# Fitting a nanobody to a carboxymuconolactone decarboxylase family protein

The site on this Actinomycetes protein, a member of the carboxymuconolactone decarboxylase family, poses a problem of mixed chemistry. Its helices place aromatic and aliphatic side chains among charged ones, next to a glycine-rich loop. A binder has to cover nonpolar surface without burying polar groups that lack a partner.

The target sequence is: MEPVRRDLPHGSRPLRGGTAQVSRTTVLDREVGQALSALSATAKRGLGDPGLAELVVIRASQLNHCAFCLDMHLALARRHGVSERQLDLLAAWEEAGDGVFDERERAALALTEAVTILTDGFVPAEVYSAAAKHFDEPRLAHLIALIVAINNWNRVMVARRIPPGGHTP

The starting nanobody is: EVQLVESGGGLVQPGGSLRLSCAASGYTGSIVYMGWYRQAPGKGREFVAAINIDGNTYYADSVKGRFTISRDNSKNTVYLQMNSLRAEDTAVYYCAARTEERLYYAYWGQGTQVTVSS

A model of the two together, with the target as the first chain:
Amino acid sequence: MEPVRRDLPHGSRPLRGGTAQVSRTTVLDREVGQALSALSATAKRGLGDPGLAELVVIRASQLNHCAFCLDMHLALARRHGVSERQLDLLAAWEEAGDGVFDERERAALALTEAVTILTDGFVPAEVYSAAAKHFDEPRLAHLIALIVAINNWNRVMVARRIPPGGHTP
Amino acid sequence: EVQLVESGGGLVQPGGSLRLSCAASGYTGSIVYMGWYRQAPGKGREFVAAINIDGNTYYADSVKGRFTISRDNSKNTVYLQMNSLRAEDTAVYYCAARTEERLYYAYWGQGTQVTVSS
Repeated sequence: MEPVRRDLPHGSRPLRGGTAQVSRTTVLDREVGQALSALSATAKRGLGDPGLAELVVIRASQLNHCAFCLDMHLALARRHGVSERQLDLLAAWEEAGDGVFDERERAALALTEAVTILTDGFVPAEVYSAAAKHFDEPRLAHLIALIVAINNWNRVMVARRIPPGGHTP
Repeated sequence: EVQLVESGGGLVQPGGSLRLSCAASGYTGSIVYMGWYRQAPGKGREFVAAINIDGNTYYADSVKGRFTISRDNSKNTVYLQMNSLRAEDTAVYYCAARTEERLYYAYWGQGTQVTVSS
């Protein structure tokens, strides 16, 4: 049975965002920022595939609705040669088929969803096994670390209400 | 480490114009975003404008239509053309940049003063 897709609330629900008048522009602690950045960099290097890394990062950012991360990583994905067709169809990657995302990419994207929406299946064995088929042990560990890293940044940026293109220290 | 040097600040009358420049050096990766932030006395730093590696631009609502961000052909220098300046634009203007290796935690320049007074 497929995990239930999370639908956005319709119509009457206000946008998520704490108290409307409170500033969230406090400076990110330097040591915290450095630690989070180091995790991201280590995971990307260990995965060794910059284009795939951007697909993973963008998909997680779509699931968490992080506009800051989406805007930034779409720009990076183009620099790393990810096609516009893949970027346009990424939100529907499962339906897009093998002609758009190959089996290795699809395995990584499935794992991205499972780790991001953790309690919606607790990373099903089938999803993990498909990823293990396409990624050797060290690369799979770094793929998981990459998914964790982007989820951390999604949460930091959303909690601080950082808009696309902006960033206040 | 990336180093950012701002220039072009000064004193200007209301309605006047200034052009700020920010030059980046000392890096081996790609700069993904460069932009401008400002800080008035007693206030926090606020976003003004940014340009990303693809050339997309971003503006705070308070400056839209008056300020224009651009970059040179090398993509190592960005400019902020500030037109129709108002007293409330008075601030120290800081350049900020994010690199591919440090996407979420910006490098900052030392700032350049802009003063708009009659």

Both chains are numbered sequentially, without an antibody numbering scheme. All structures and binding outcomes here are computer predictions, not measurements. Each mutant is built from the running best, initially the starting nanobody, and compared with it.

## The flanks of the interface

Once N52Y in CDR2 and R98N in CDR3 are made, the predicted interaction is preserved at about its starting level. N52 only grazes target A75, whereas Y52 lies against target D71, M72, A75 and G165 and hydrogen-bonds to D71 and the G165 backbone. Position 98 trades packing on target F68 for a hydrogen bond to target H167. Binder Y33 gains loop contacts but loses D71 and M72, so gains and losses may cancel. Neither edit is kept.

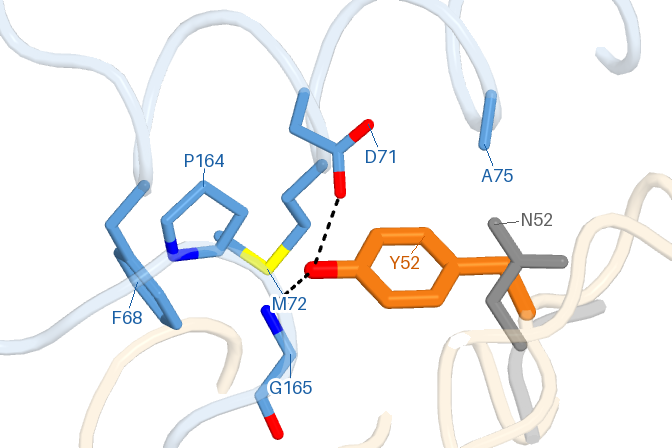
N52Y near target D71, M72, A75 and G165, with the old side chain gray, the new one orange and the target blue. Here and below, any dashes link polar atoms that lie close in one sampled model; the discussion ignores those that don't recur across predictions.

The Y105Q, A106L mutant, edited in CDR3, should bind more avidly than the running best. Y105 rests on target R30, while Q105 lies against target G33 and Q34 and hydrogen-bonds to S37 and the Q34 backbone. An amide, which both donates and accepts hydrogen bonds, plausibly suits this polar stretch. L106 brushes target H167 and P169, where alanine had no steady contact. The pair enters the running best together.

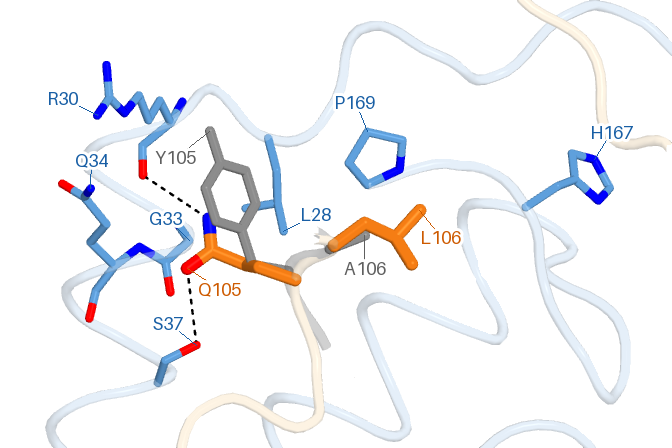
Y105Q and A106L with target R30, Q34, S37, H167 and P169.

## The aromatic contacts

The variant with Y58K in CDR2 and Y104L in CDR3 is predicted to bind far worse. Binder Y58 hydrogen-bonds to target D71 and packs against it and G165. Binder Y104 sits among target F68, M72, W153 and M157 and hydrogen-bonds to H73. Both rings and hydroxyls disappear, and the mutant cannot be placed reliably on the target. It is dropped.

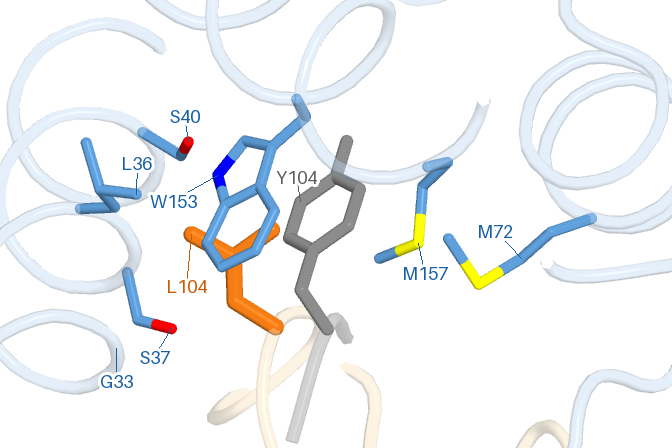
Y104L overlaid on the earlier pose, near target M72, W153 and M157.

Versus the running best, the CDR3 variant E100L, Y104W, Q105N is probably a much weaker binder. No trustworthy pose emerges, so only the old contacts guide us. E100 hydrogen-bonds to target H80, which leucine's side chain cannot do. Tryptophan may be too bulky for the space around Y104, and asparagine too short to reach Q105's partners. None is kept.

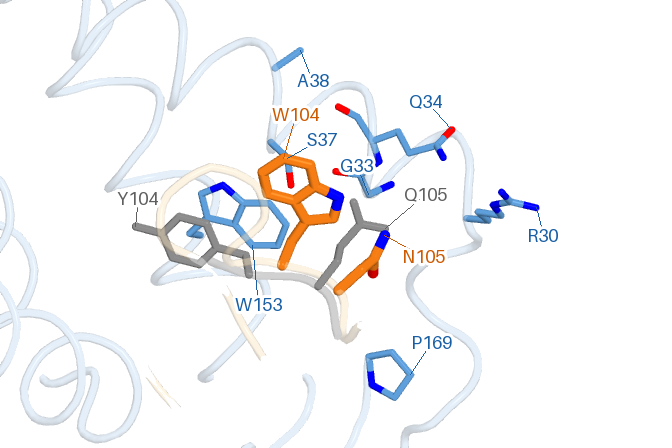
Y104W and Q105N overlaid on the earlier pose, near target Q34, S37 and W153.

Combining D54R and Y58V in CDR2 with Y104W is likely a large setback. Binder D54 forms a salt bridge with target R78, so arginine here could put like charges together. Valine cannot supply Y58's hydrogen bond, and position 104 again loses its hydroxyl. With no dependable pose, the cause stays open, and the running best stands.

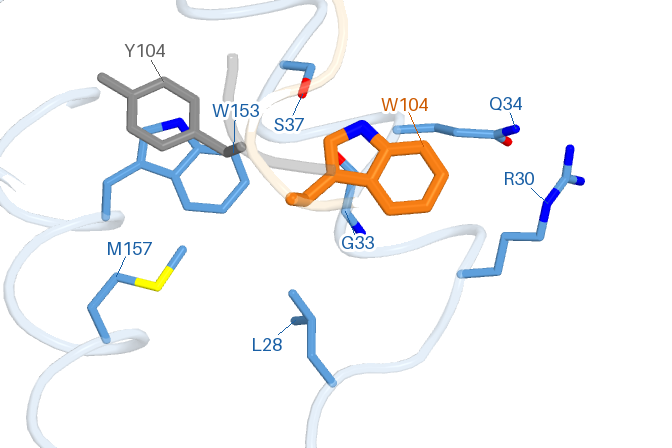
Y104W with target S37, W153 and M157.

Once Y33K in CDR1 and L103N in CDR3 are made, the predicted interaction is badly undermined. Binder Y33 packs on target M72 and G165 and hydrogen-bonds to the G165 backbone, while L103 covers target M72 and L76. Polar replacements may suit this greasy surface poorly, though the complex is too uncertain to show it. Both are discarded.

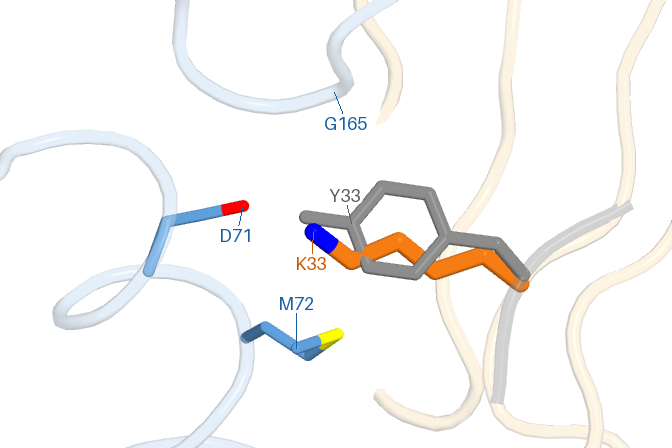
Y33K overlaid on the earlier pose, beside target D71, M72 and G165.

## Around target D71

The Y33R, Y58V mutant should bind less avidly than the running best. R33 retains the hydrogen bond to the target's G165 backbone and adds a salt bridge to D71, but no longer covers M72. V58 gives up D71 and G165 and packs on target H167 instead. The new charge pair apparently does not repay the loss of the tyrosines, and the mutant is set aside.

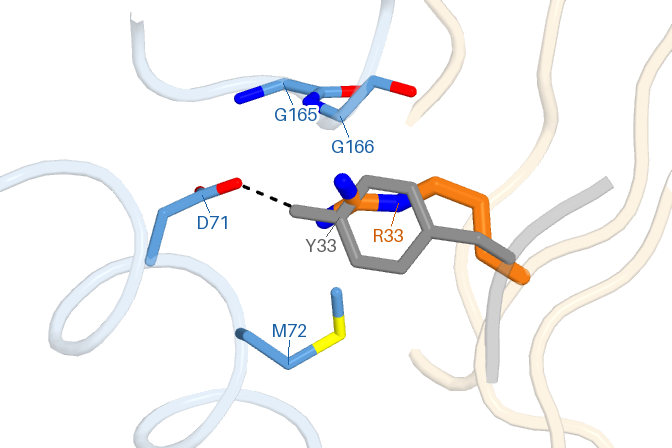
Y33R with target D71, M72, G165 and G166.

The variant with G29F in CDR1 and N56R in CDR2 is predicted to bind better. Neither original residue touches the target steadily, nor does F29. R56, however, forms a salt bridge with target D71, this time with both tyrosines in place. Elsewhere, binder E100 and Y104 gain packing on target H80 and C69 respectively, while framework Y37 loses a hydrogen bond to the target's H167 backbone. The salt bridge is the likeliest explanation, although it is not isolated. Both edits are carried forward.

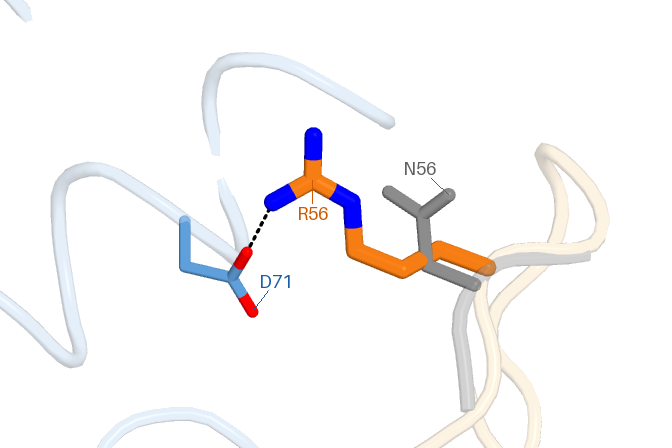
N56R beside target D71.

## The helical face from M72 to H80

Versus the running best, the variant with I53F and R56Y in CDR2 and L103V in CDR3 is probably the weaker binder. F53 adds target L76 to isoleucine's contacts with A75 and R79, but Y56 abandons target D71, and the shorter V103 only skims the M72 and L76 that leucine covered. Binder D54 also loses its salt bridge to target R78. A new one between binder E101 and target R45 seemingly fails to compensate, and the edits are dropped.

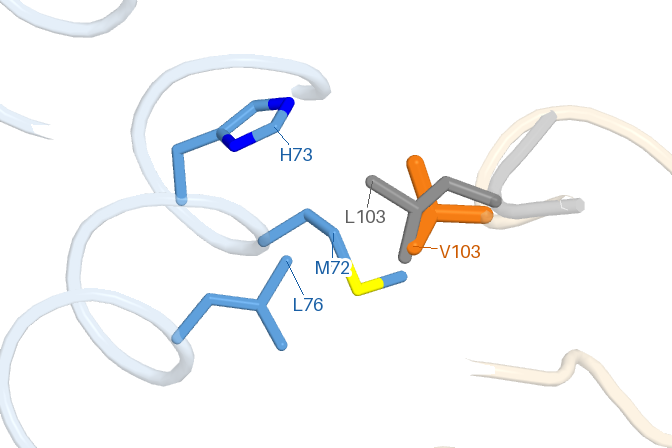
L103V with target M72, H73 and L76.

D54L in CDR2, with E100I and L103P in CDR3, is likely an improvement. L54 gives up the salt bridge but packs on target A75 and R78. E100 hydrogen-bonded to target H80, yet lay near the like charge of target E54. I100 removes that charge, packs on target R79 and H80, and hydrogen-bonds through its backbone to target K44. P103 still covers target M72 and L76 and may stiffen the loop. Binder F29, V32 and R102 also gain contacts, while S30 and Y33 lose some. Less repulsion and better packing could explain the gain, and all three edits are kept.

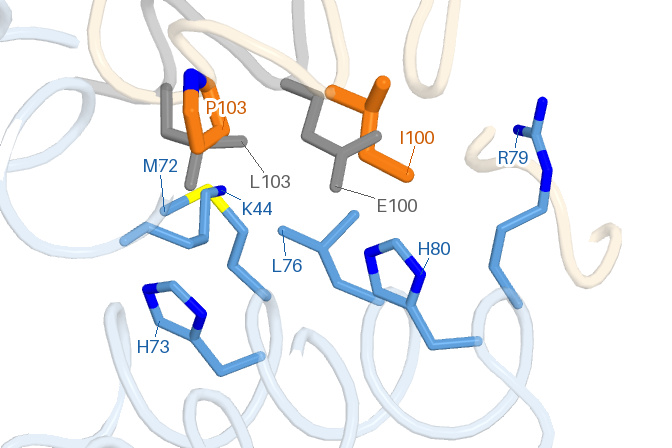
E100I and L103P with target K44, M72, L76, R79 and H80.

## The glycine-rich loop and the S37 helix

Once F29W in CDR1, Y58R in CDR2 and Q105Y are made, the predicted interaction is severely undermined. F29 bonds to target R79 through its backbone, which tryptophan could also offer. Arginine might pair with target D71 but lacks Y58's ring against P164 and G165, and tyrosine adds bulk where Q105 meets target S37. No reliable pose distinguishes these effects, and nothing is kept.

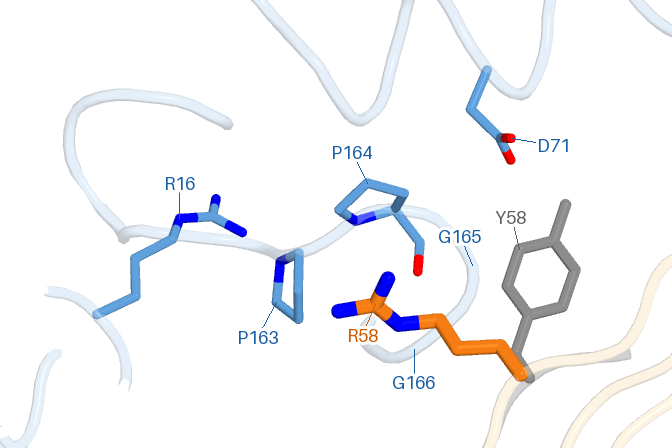
Y58R overlaid on the earlier pose, near target D71, P164 and G165.

The CDR3 mutant R98Y, R102S should bind far less avidly than the running best. Y98 packs on target F68 and G166, where arginine made only glancing contacts. R102 lay across target S37 and A38, but serine hardly reaches S37. Binder I100 loses target K44 and H80, and binder Y33 exchanges its hydrogen bond to target G165 for one to D71. The local gain seems to come with a less favorable fit overall, and both edits are dropped.

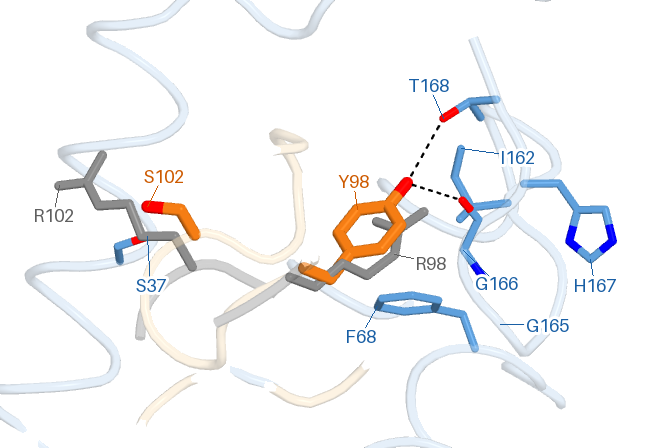
R98Y and R102S near target S37, F68, G166 and H167, with the old binder overlaid on the new pose.

The variant with Y58F, R102I and the CDR3 edit L106I is predicted to bind much worse, and it has no credible pose. Phenylalanine keeps the ring but loses the hydroxyl that bonds to target D71. Isoleucine shortens the side chain lying on target S37 and A38. L106 has no steady contact here, so the first two edits are the likelier causes. The running best is unchanged.

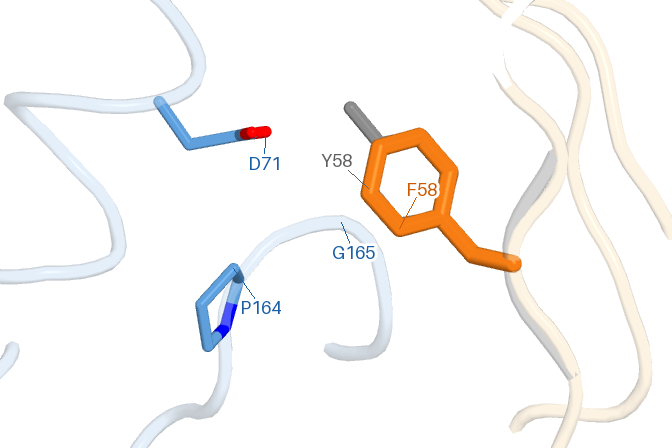
Y58F overlaid on the earlier pose, beside target D71, P164 and G165.

Versus the running best, the R56S, R102N variant is probably the weaker binder. S56 loses the salt bridge to target D71, and N102 only brushes target S37 and A41 in place of arginine's packing. Both replacements may simply be too short, and neither is kept.

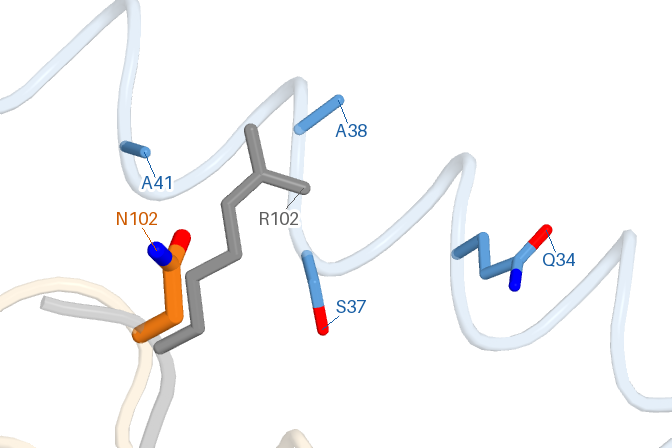
R102N with target Q34, S37, A38 and A41.

Y104F with L106Y is likely a major setback, and again the pose is unreliable. Phenylalanine could still pack among target F68, M72, W153 and M157, but its side chain cannot hydrogen-bond to H73. That loss may matter, although a bulky ring at the previously unengaged position 106 could also interfere. Both edits are discarded.

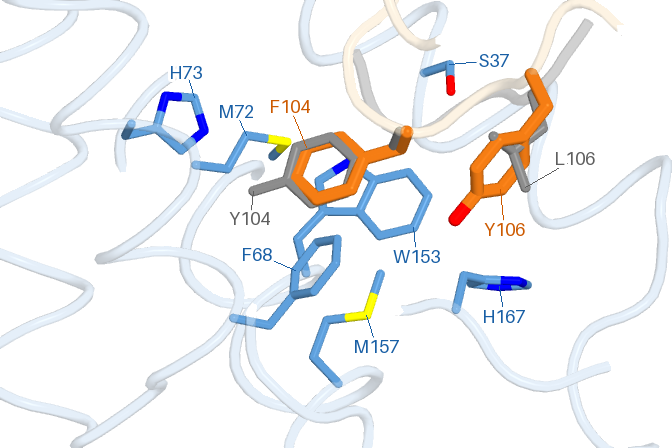
Y104F and L106Y with target F68, M72, H73, W153, M157 and H167.

## The interface as a whole

The best design carries G29F, D54L, N56R, E100I, L103P, Y105Q and A106L. It has a confidently modelled interface and is predicted to bind far better than the start.

Its sequence is: EVQLVESGGGLVQPGGSLRLSCAASGYTFSIVYMGWYRQAPGKGREFVAAINILGRTYYADSVKGRFTISRDNSKNTVYLQMNSLRAEDTAVYYCAARTIERPYQLYWGQGTQVTVSS

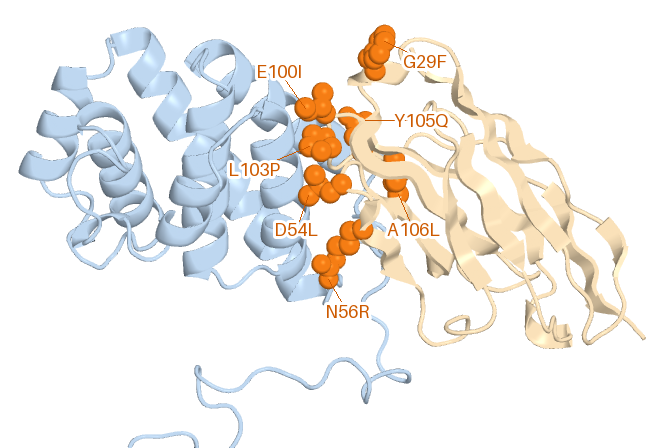
The whole final complex, with the target pale blue, the binder pale orange and side chains that differ from the start as orange spheres.

The predictions favor tyrosines that both pack and hydrogen-bond: binder Y104 in the hydrophobic cluster by target H73, Y58 between target D71 and the loop, and Y33 against target G165. They also favor arginine at binder position 56 to pair with D71, a long arginine at 102 and glutamine at 105 along the S37 helix, and nonpolar residues at 54, 100 and 103 on the face from target M72 to H80.

They discourage replacing those tyrosines, even conservatively, shortening either arginine, or placing an acid at binder position 100 near target E54. Because every mutant combines edits, these preferences are inferences, best supported at binder positions 58 and 104, where every replacement tried accompanies weaker predicted binding.